# An antibody Fv against a DUF2283 protein

The starting design is an antibody Fv set against a DUF2283 domain-containing protein from Polycladomyces. Every structure and binding effect described here is computed, and none is measured.

Target: MKAQVTYDDYAGMGYIYFTPPTPGCVVKTVELEVNSDLMLDFDRNGRLVGIELGGKTSDRLKEWAGRNHIFEKHFHHDKGYFFRFMMTDLPHTLQYAVVEHVVFHFKDDRYNDFIGIDLYDIDQYSESFLVGN

Starting design: VH: EVQLQESGPSLVKPSQTLSLTCSVTGDFSDSDNWSWIRKFPGNKLEYMGYIIDVIRIYYHPSLKSRISITRDTSKNQYYLQLNSVTTEDTATYYCASLSRNVWGAGTTVTVSS VL: DIVLTQSPATLSVTPGDSVSLSCRASQSKNFYIHWYQQKSHESPRLLIKYETELISGIPSRFSGSGSGTDFTLSINSVETEDFGMYFCQQTRLRSGTFGGGTKLEIK

This is the structural model for those sequences.
Amino acid sequence: MKAQVTYDDYAGMGYIYFTPPTPGCVVKTVELEVNSDLMLDFDRNGRLVGIELGGKTSDRLKEWAGRNHIFEKHFHHDKGYFFRFMMTDLPHTLQYAVVEHVVFHFKDDRYNDFIGIDLYDIDQYSESFLVGN
Amino acid sequence: EVQLQESGPSLVKPSQTLSLTCSVTGDFSDSDNWSWIRKFPGNKLEYMGYIIDVIRIYYHPSLKSRISITRDTSKNQYYLQLNSVTTEDTATYYCASLSRNVWGAGTTVTVSS
Amino acid sequence: DIVLTQSPATLSVTPGDSVSLSCRASQSKNFYIHWYQQKSHESPRLLIKYETELISGIPSRFSGSGSGTDFTLSINSVETEDFGMYFCQQTRLRSGTFGGGTKLEIK
Repeated sequence: MKAQVTYDDYAGMGYIYFTPPTPGCVVKTVELEVNSDLMLDFDRNGRLVGIELGGKTSDRLKEWAGRNHIFEKHFHHDKGYFFRFMMTDLPHTLQYAVVEHVVFHFKDDRYNDFIGIDLYDIDQYSESFLVGN
Repeated sequence: EVQLQESGPSLVKPSQTLSLTCSVTGDFSDSDNWSWIRKFPGNKLEYMGYIIDVIRIYYHPSLKSRISITRDTSKNQYYLQLNSVTTEDTATYYCASLSRNVWGAGTTVTVSS
Repeated sequence: DIVLTQSPATLSVTPGDSVSLSCRASQSKNFYIHWYQQKSHESPRLLIKYETELISGIPSRFSGSGSGTDFTLSINSVETEDFGMYFCQQTRLRSGTFGGGTKLEIK
């Protein structure tokens, strides 16, 4: 794997790895209920290992292609530590929770403009991979 | 510049596994869609699936129970396996990078006793 | 699944005629439509990508149009080398479907 974020200009598709990929690690792939251009890849333990973005949902990700360590570690006084990736700094976002440990952020009320993601189950992820040392 | 070439058997018996290889000359990227497509005798095309990297794989729903697409970056190759073939799997099989608009010449596989 | 229905199945024309080939999608989702030509004993040849973008080296008599669920490939003044099969293809995340094809043949 060369980068945490990839973007294919010909296909109009981007991908974000949350873990280093290993052959056969993805056992389940689902569409995000509110946006079918966002696909979630899960391993056999139910960990979200990556997401794929297509169509207009992927447009912002293009400028992030080739980057590593795109997450920051944050603290929520009710939920504890989490890893956050945000492409735009906005005071309010439309949030969509998938399982109790993953929250997607969108700019508008139609879930079309993906701008970030929070990962709350931090013991399932490598801080050095997501954040860097 | 990328070139693709299919290889494998031209005749396979019913119930066996069809195995094809696509050899890639040039850049074998982890970000492109390395596809398999087939053309049936009635001039219908079917997009069988693709592989991008070791974890991003797509299979056509009608084939999902019996198809496998894999890659070996050390050999610049990717592979198609189709299990439990029948005569309805008789087709010309193409490998392609659709995003680069590059196709192999195709290989005809007949499934017959 | 998105199903692409191409019509007509066969279109018989005289060189010089202008024609339109239809591709209709079963759903209106975020997808892209591409158009391919395939002549006998050849690999498919991409003509139009993303509904309207003409591929470099393809004659300007080919054009694509449409949105939503209805898409069209137009050929202005058909030439003898244009006869063959035409396919539309949709692509999106974890999906890639071809239509049933239209055969363009000489009258």

Residues marked HC (heavy chain) or LC (light chain) belong to the binder, and unmarked ones to the target. Numbering runs sequentially along each chain.

In CDR-H2, HC Val54 and HC Ile55 rest against the target loop around Pro21, while HC Asp53 and HC Arg56 hydrogen-bond to Tyr17 on a strand. In CDR-L3, LC Leu93 lies on Met13 and Met39, flanked by arginines that pair with acidic target residues. Each step makes swaps in the parent sequence, the best design so far, and is compared with it.

## CDR-H2, CDR-L3 and their neighbours

Step 1 is HC Asn33Glu + HC Ile55Leu + LC Asn30Ser, and the modelled interface is far less stable. In the parent, HC Ile55 sits among Tyr15, Tyr17, Pro21, Cys25 and Val26, and LC Asn30 hydrogen-bonds to Asp37. HC Asn33 grazes Asp8, which might repel a glutamate. The variant cannot be placed reliably, so the cause stays open.

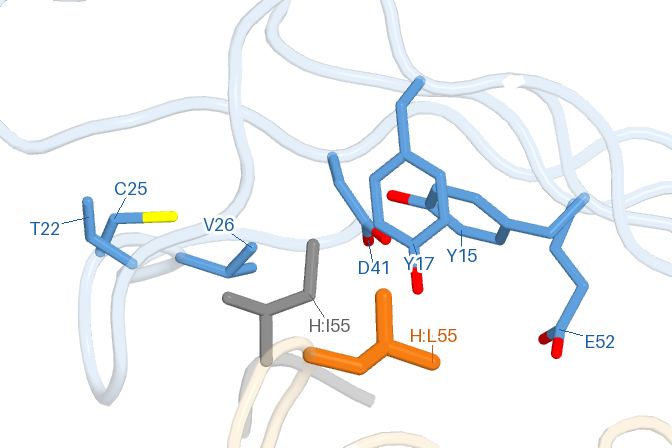
HC Ile55Leu near Tyr15, Tyr17 and Val26, with the old side chain gray, the new one orange and target residues blue. In every panel, a dashed line is a polar contact in that particular model; some don't hold up in repeat predictions, and the text doesn't count them.

Step 2, HC Ser31Gly + HC Arg56Leu + LC Arg94Thr, seems to hurt predicted binding badly. HC Ser31 only brushes Asp8, but both parent arginines form salt bridges with Glu52, and LC Arg94 also pairs with Asp41. No dependable bound model emerges. Stripping positive charge from this acidic patch is a plausible cause.

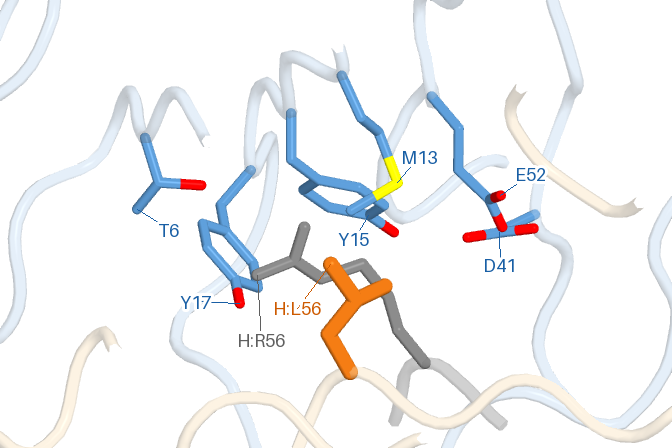
HC Arg56Leu near Tyr15, Tyr17 and Glu52.

Step 3 makes HC Ser99Phe + LC Arg92Asp + LC Leu93Tyr, and computed affinity turns out much lower. The swaps reverse a charge that pairs with Glu31 and put rings where HC Ser99 skims Asp8 and LC Leu93 fits against the methionines. Repulsion or crowding could be responsible, but the binding geometry is too uncertain to say.

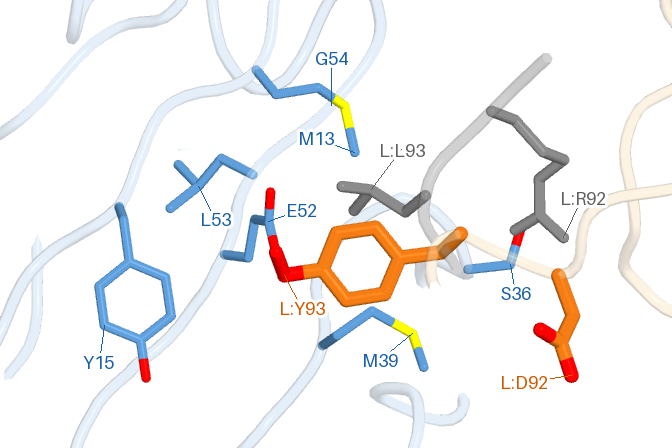
LC Leu93Tyr and LC Arg92Asp with Met13, Ser36 and Met39.

In step 4, HC Ser31Asp + HC Ile52Val + LC Arg92Tyr gives a better predicted binder and becomes the parent sequence. HC Asp31 forms a salt bridge with Lys2, hydrogen-bonds to the Ala3 backbone and touches Thr6. HC Val52, like the isoleucine, makes only faint contact. LC Tyr92 trades the arginine's bonds to Glu31 and Ser36 for a hydrogen bond to Asp37. HC Asp53 also pairs with Lys2, while HC Arg56 lets go of Glu52. This rearrangement cannot be credited to any one swap.

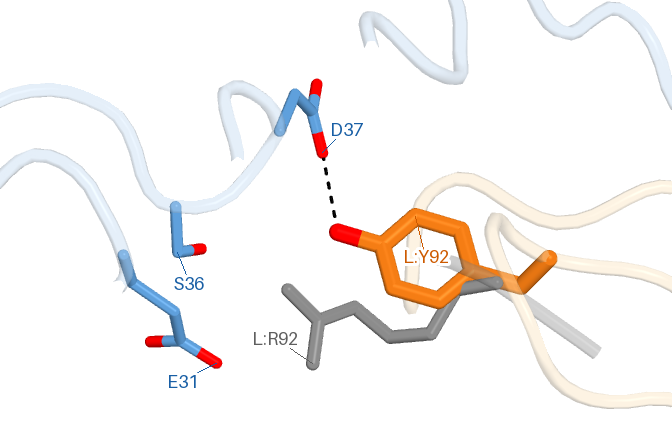
LC Arg92Tyr beside Glu31, Ser36 and Asp37.

## Around Tyr10 and the Asp37 loop

Step 5, HC Tyr50Leu + HC Leu98Val, sharply weakens modelled binding. HC Tyr50 lightly touches Met13 and Glu52, and HC Leu98 lies against Tyr10. Neither smaller replacement keeps steady contact, and CDR-H2 loses interactions with Lys2, Tyr17 and Pro21. The larger residues may help seat the heavy chain.

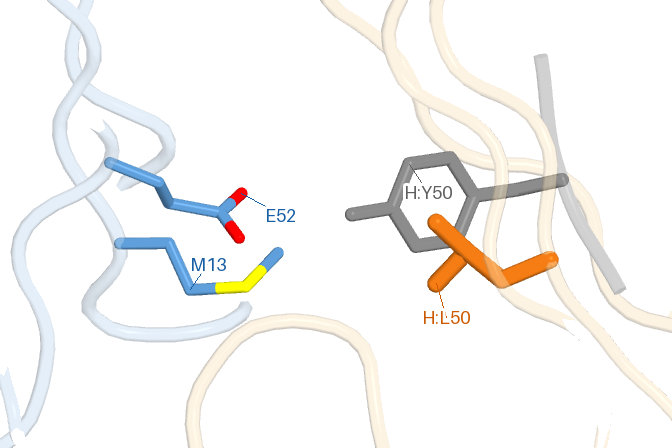
HC Tyr50Leu near Met13 and Glu52.

After step 6, LC Phe31Met + LC Tyr92Arg, the interface is predicted to be far less stable. LC position 31 has no lasting target contact with either residue. The restored arginine bonds to Glu31, Ser36 and Asp37, yet LC Tyr36, LC Leu46 and LC Gln89 all lose their packing on Tyr10. New salt bridges apparently do not make up for uncovering that ring.

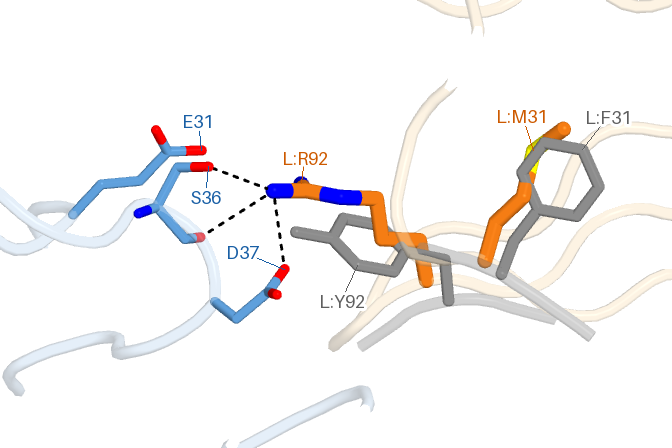
LC Tyr92Arg and LC Phe31Met, with Glu31, Ser36 and Asp37.

Step 7, LC Tyr32Lys, seems to help computed binding and is carried forward. The tyrosine leans on Gly12, whereas the lysine only grazes Ala11 and Gly12. LC Asn30 gains contact with Gly55, and HC Asp31 loses its salt bridge to Lys2. A positive charge may suit this acidic target, but the contacts do not explain the gain.

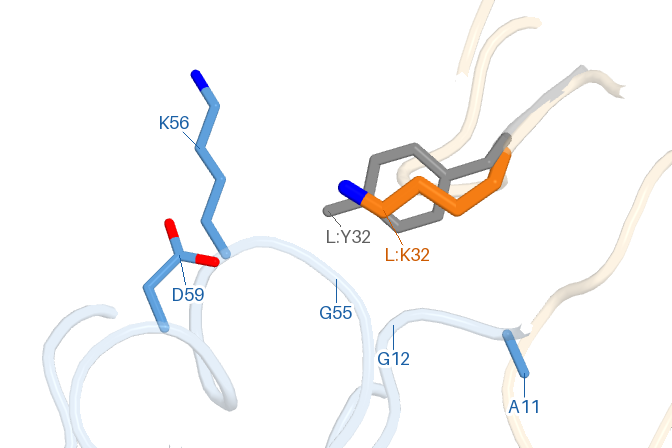
LC Tyr32Lys with Ala11, Gly12, Gly55 and Asp59.

## The Tyr17 strand and CDR-L3

Following step 8, HC Asp53Val, expected affinity is lower. The aspartate accepts a hydrogen bond from Tyr17. Valine cannot, and settles against Pro21 instead. A polar partner for the tyrosine hydroxyl seems worth more here than that nonpolar contact.

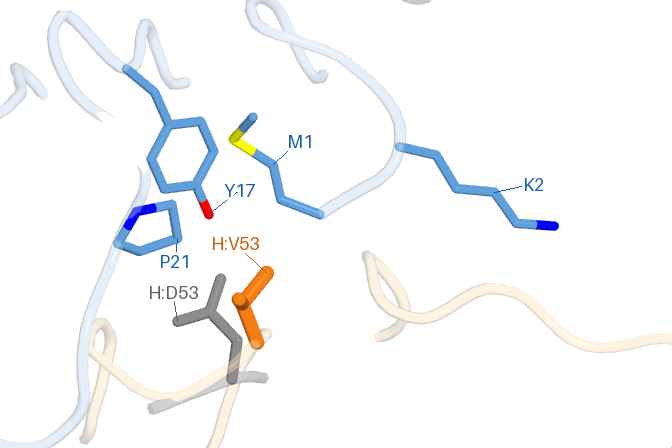
HC Asp53Val near Lys2, Tyr17 and Pro21.

Step 9, LC Gly96Phe, makes the Fv a better binder in the model and joins the parent sequence. Glycine offers no steady contact, while the phenylalanine ring reaches Ala11. It probably fills empty space beside this target loop, burying nonpolar surface.

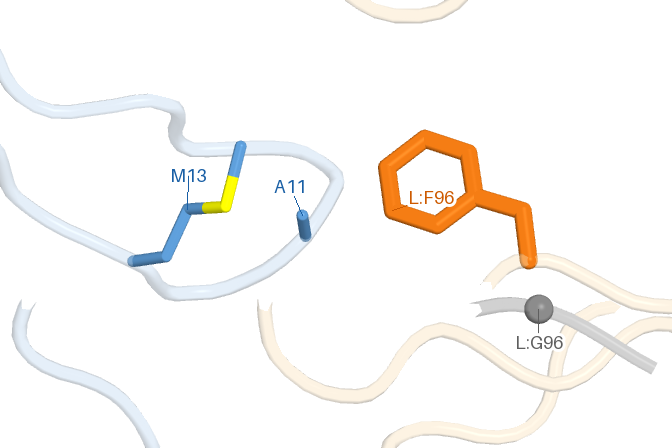
LC Gly96Phe beside Ala11 and Met13.

The predicted consequence of step 10, LC Arg94Val, is weakened binding. Arginine lies along Met39 and forms salt bridges with Asp41 and Glu52, whereas the short, neutral valine scarcely reaches Glu52. This single swap supports the idea from step 2 that the acidic pair needs a long, positive partner.

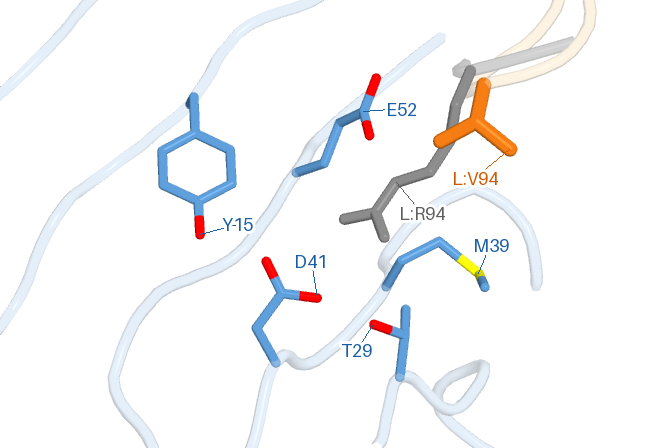
LC Arg94Val facing Met39, Asp41 and Glu52.

## The Asp8 to Gly12 segment and the CDR loops

With step 11, LC Tyr50Leu, the modelled interface is about as stable as before, and the parent keeps its tyrosine. That residue hydrogen-bonds to the backbone of Asp9 and Gly12 and covers Asp9 and Tyr10, which leucine only brushes. LC Phe96 gains contact with Met13, perhaps compensating. Well-formed hydrogen bonds can evidently be dispensable.

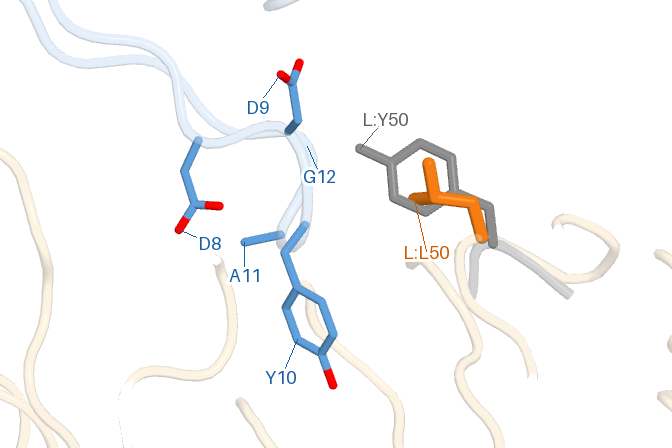
LC Tyr50Leu along Asp9, Tyr10 and Gly12.

Step 12, HC Asp53Tyr + HC Arg56His + LC Tyr50Phe, is predicted to hurt binding severely. HC Tyr53 touches Lys2 and Pro21 but lacks the aspartate's bonds to Lys2 and Tyr17. HC His56 stays on Tyr15 without the arginine's hydrogen bonds to Thr6 and Tyr17. LC Phe50 keeps the packing and drops the backbone bonds. Since leucine is tolerated there, the heavy-chain swaps are the likelier cause.

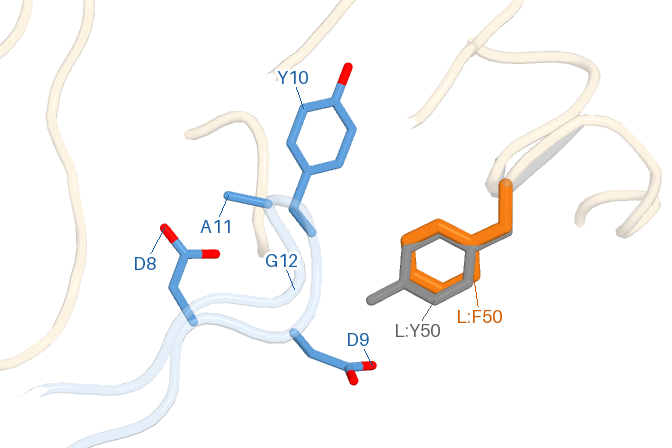
LC Tyr50Phe along Asp9, Tyr10 and Gly12.

After step 13, HC Ser99Thr + LC Phe96Leu, computed affinity comes out lower. HC Thr99 turns a glancing contact with Asp8 into a hydrogen bond and packing. LC Leu96, however, leaves Ala11 and just skims Tyr10. Given step 9, losing the ring is the more likely explanation, though the swaps are not separated.

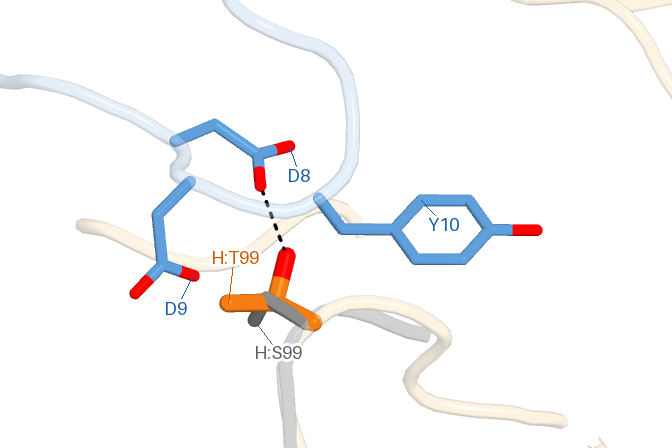
HC Ser99Thr near Asp8, Asp9 and Tyr10.

Step 14, LC Phe31Ser, yields a roughly equivalent predicted binder, and the parent sequence stands. Neither side chain engages the target steadily. This tolerance suggests that LC Tyr92Arg drives the loss in step 6, although methionine at LC position 31 is not tested alone.

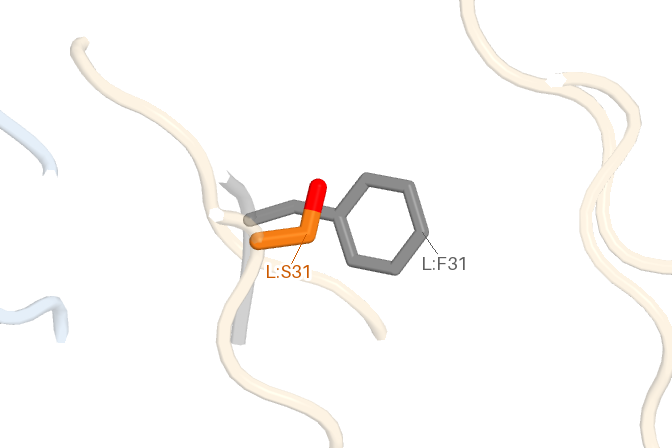
LC Phe31Ser, with no target residue close enough to draw.

## The Thr19 to Val26 loop

Step 15, HC Val54Ala + HC Ile55Arg, strengthens modelled binding and is adopted. HC Ala54 gives up Pro21 but stays on Thr22 and Pro23. HC Arg55 keeps the isoleucine's contacts with Tyr17, Pro21, Cys25 and Val26 and adds Tyr15 and Val49. It also hydrogen-bonds to the Thr19 side chain and the backbone of Thr19, Pro20 and Val49. Arginine's hydrocarbon stem and polar tip appear to suit a nonpolar pocket containing backbone carbonyls, though the alanine may share the credit.

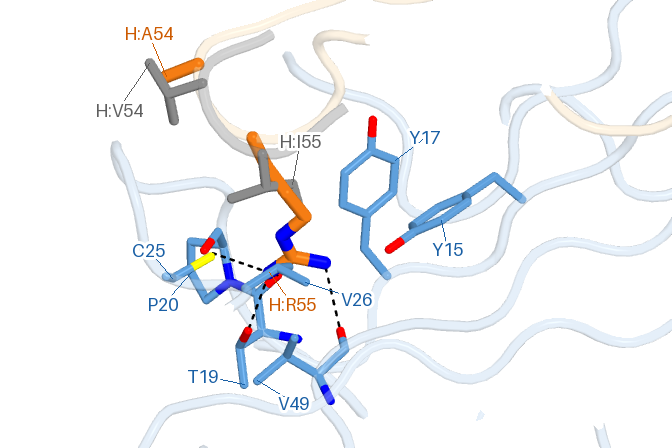
HC Ile55Arg and HC Val54Ala with Tyr17, Thr19, Pro20, Val26 and Val49.

## The interface as a whole

The step 15 design is the best overall, with a confidently modelled interface and far better predicted binding than the start. It carries HC Ser31Asp + HC Ile52Val + HC Val54Ala + HC Ile55Arg + LC Tyr32Lys + LC Arg92Tyr + LC Gly96Phe.

Final design: VH: EVQLQESGPSLVKPSQTLSLTCSVTGDFSDDDNWSWIRKFPGNKLEYMGYIVDARRIYYHPSLKSRISITRDTSKNQYYLQLNSVTTEDTATYYCASLSRNVWGAGTTVTVSS VL: DIVLTQSPATLSVTPGDSVSLSCRASQSKNFKIHWYQQKSHESPRLLIKYETELISGIPSRFSGSGSGTDFTLSINSVETEDFGMYFCQQTYLRSFTFGGGTKLEIK

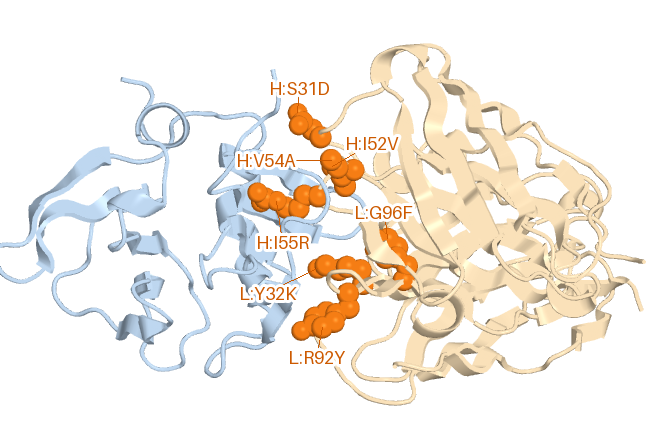
The whole final complex, target pale blue and binder pale orange, with side chains that differ from the start as orange spheres.

The predictions favor enclosing Tyr10 with HC Leu98, LC Tyr36, LC Leu46 and LC Gln89, and placing an aromatic ring at LC position 96 against Ala11. They favor aspartate at HC position 53 for Tyr17 and Lys2, arginine at LC position 94 for Asp41 and Glu52, and lysine over tyrosine at LC position 32. Evidence from combined swaps also supports aspartate at HC position 31, arginines at HC positions 55 and 56, and tyrosine at LC position 92.

LC positions 31 and 50 allow some freedom. The models argue against nonpolar replacements for HC Asp53 or LC Arg94, and against adding salt bridges at the rim if the packing around Tyr10 is lost in exchange.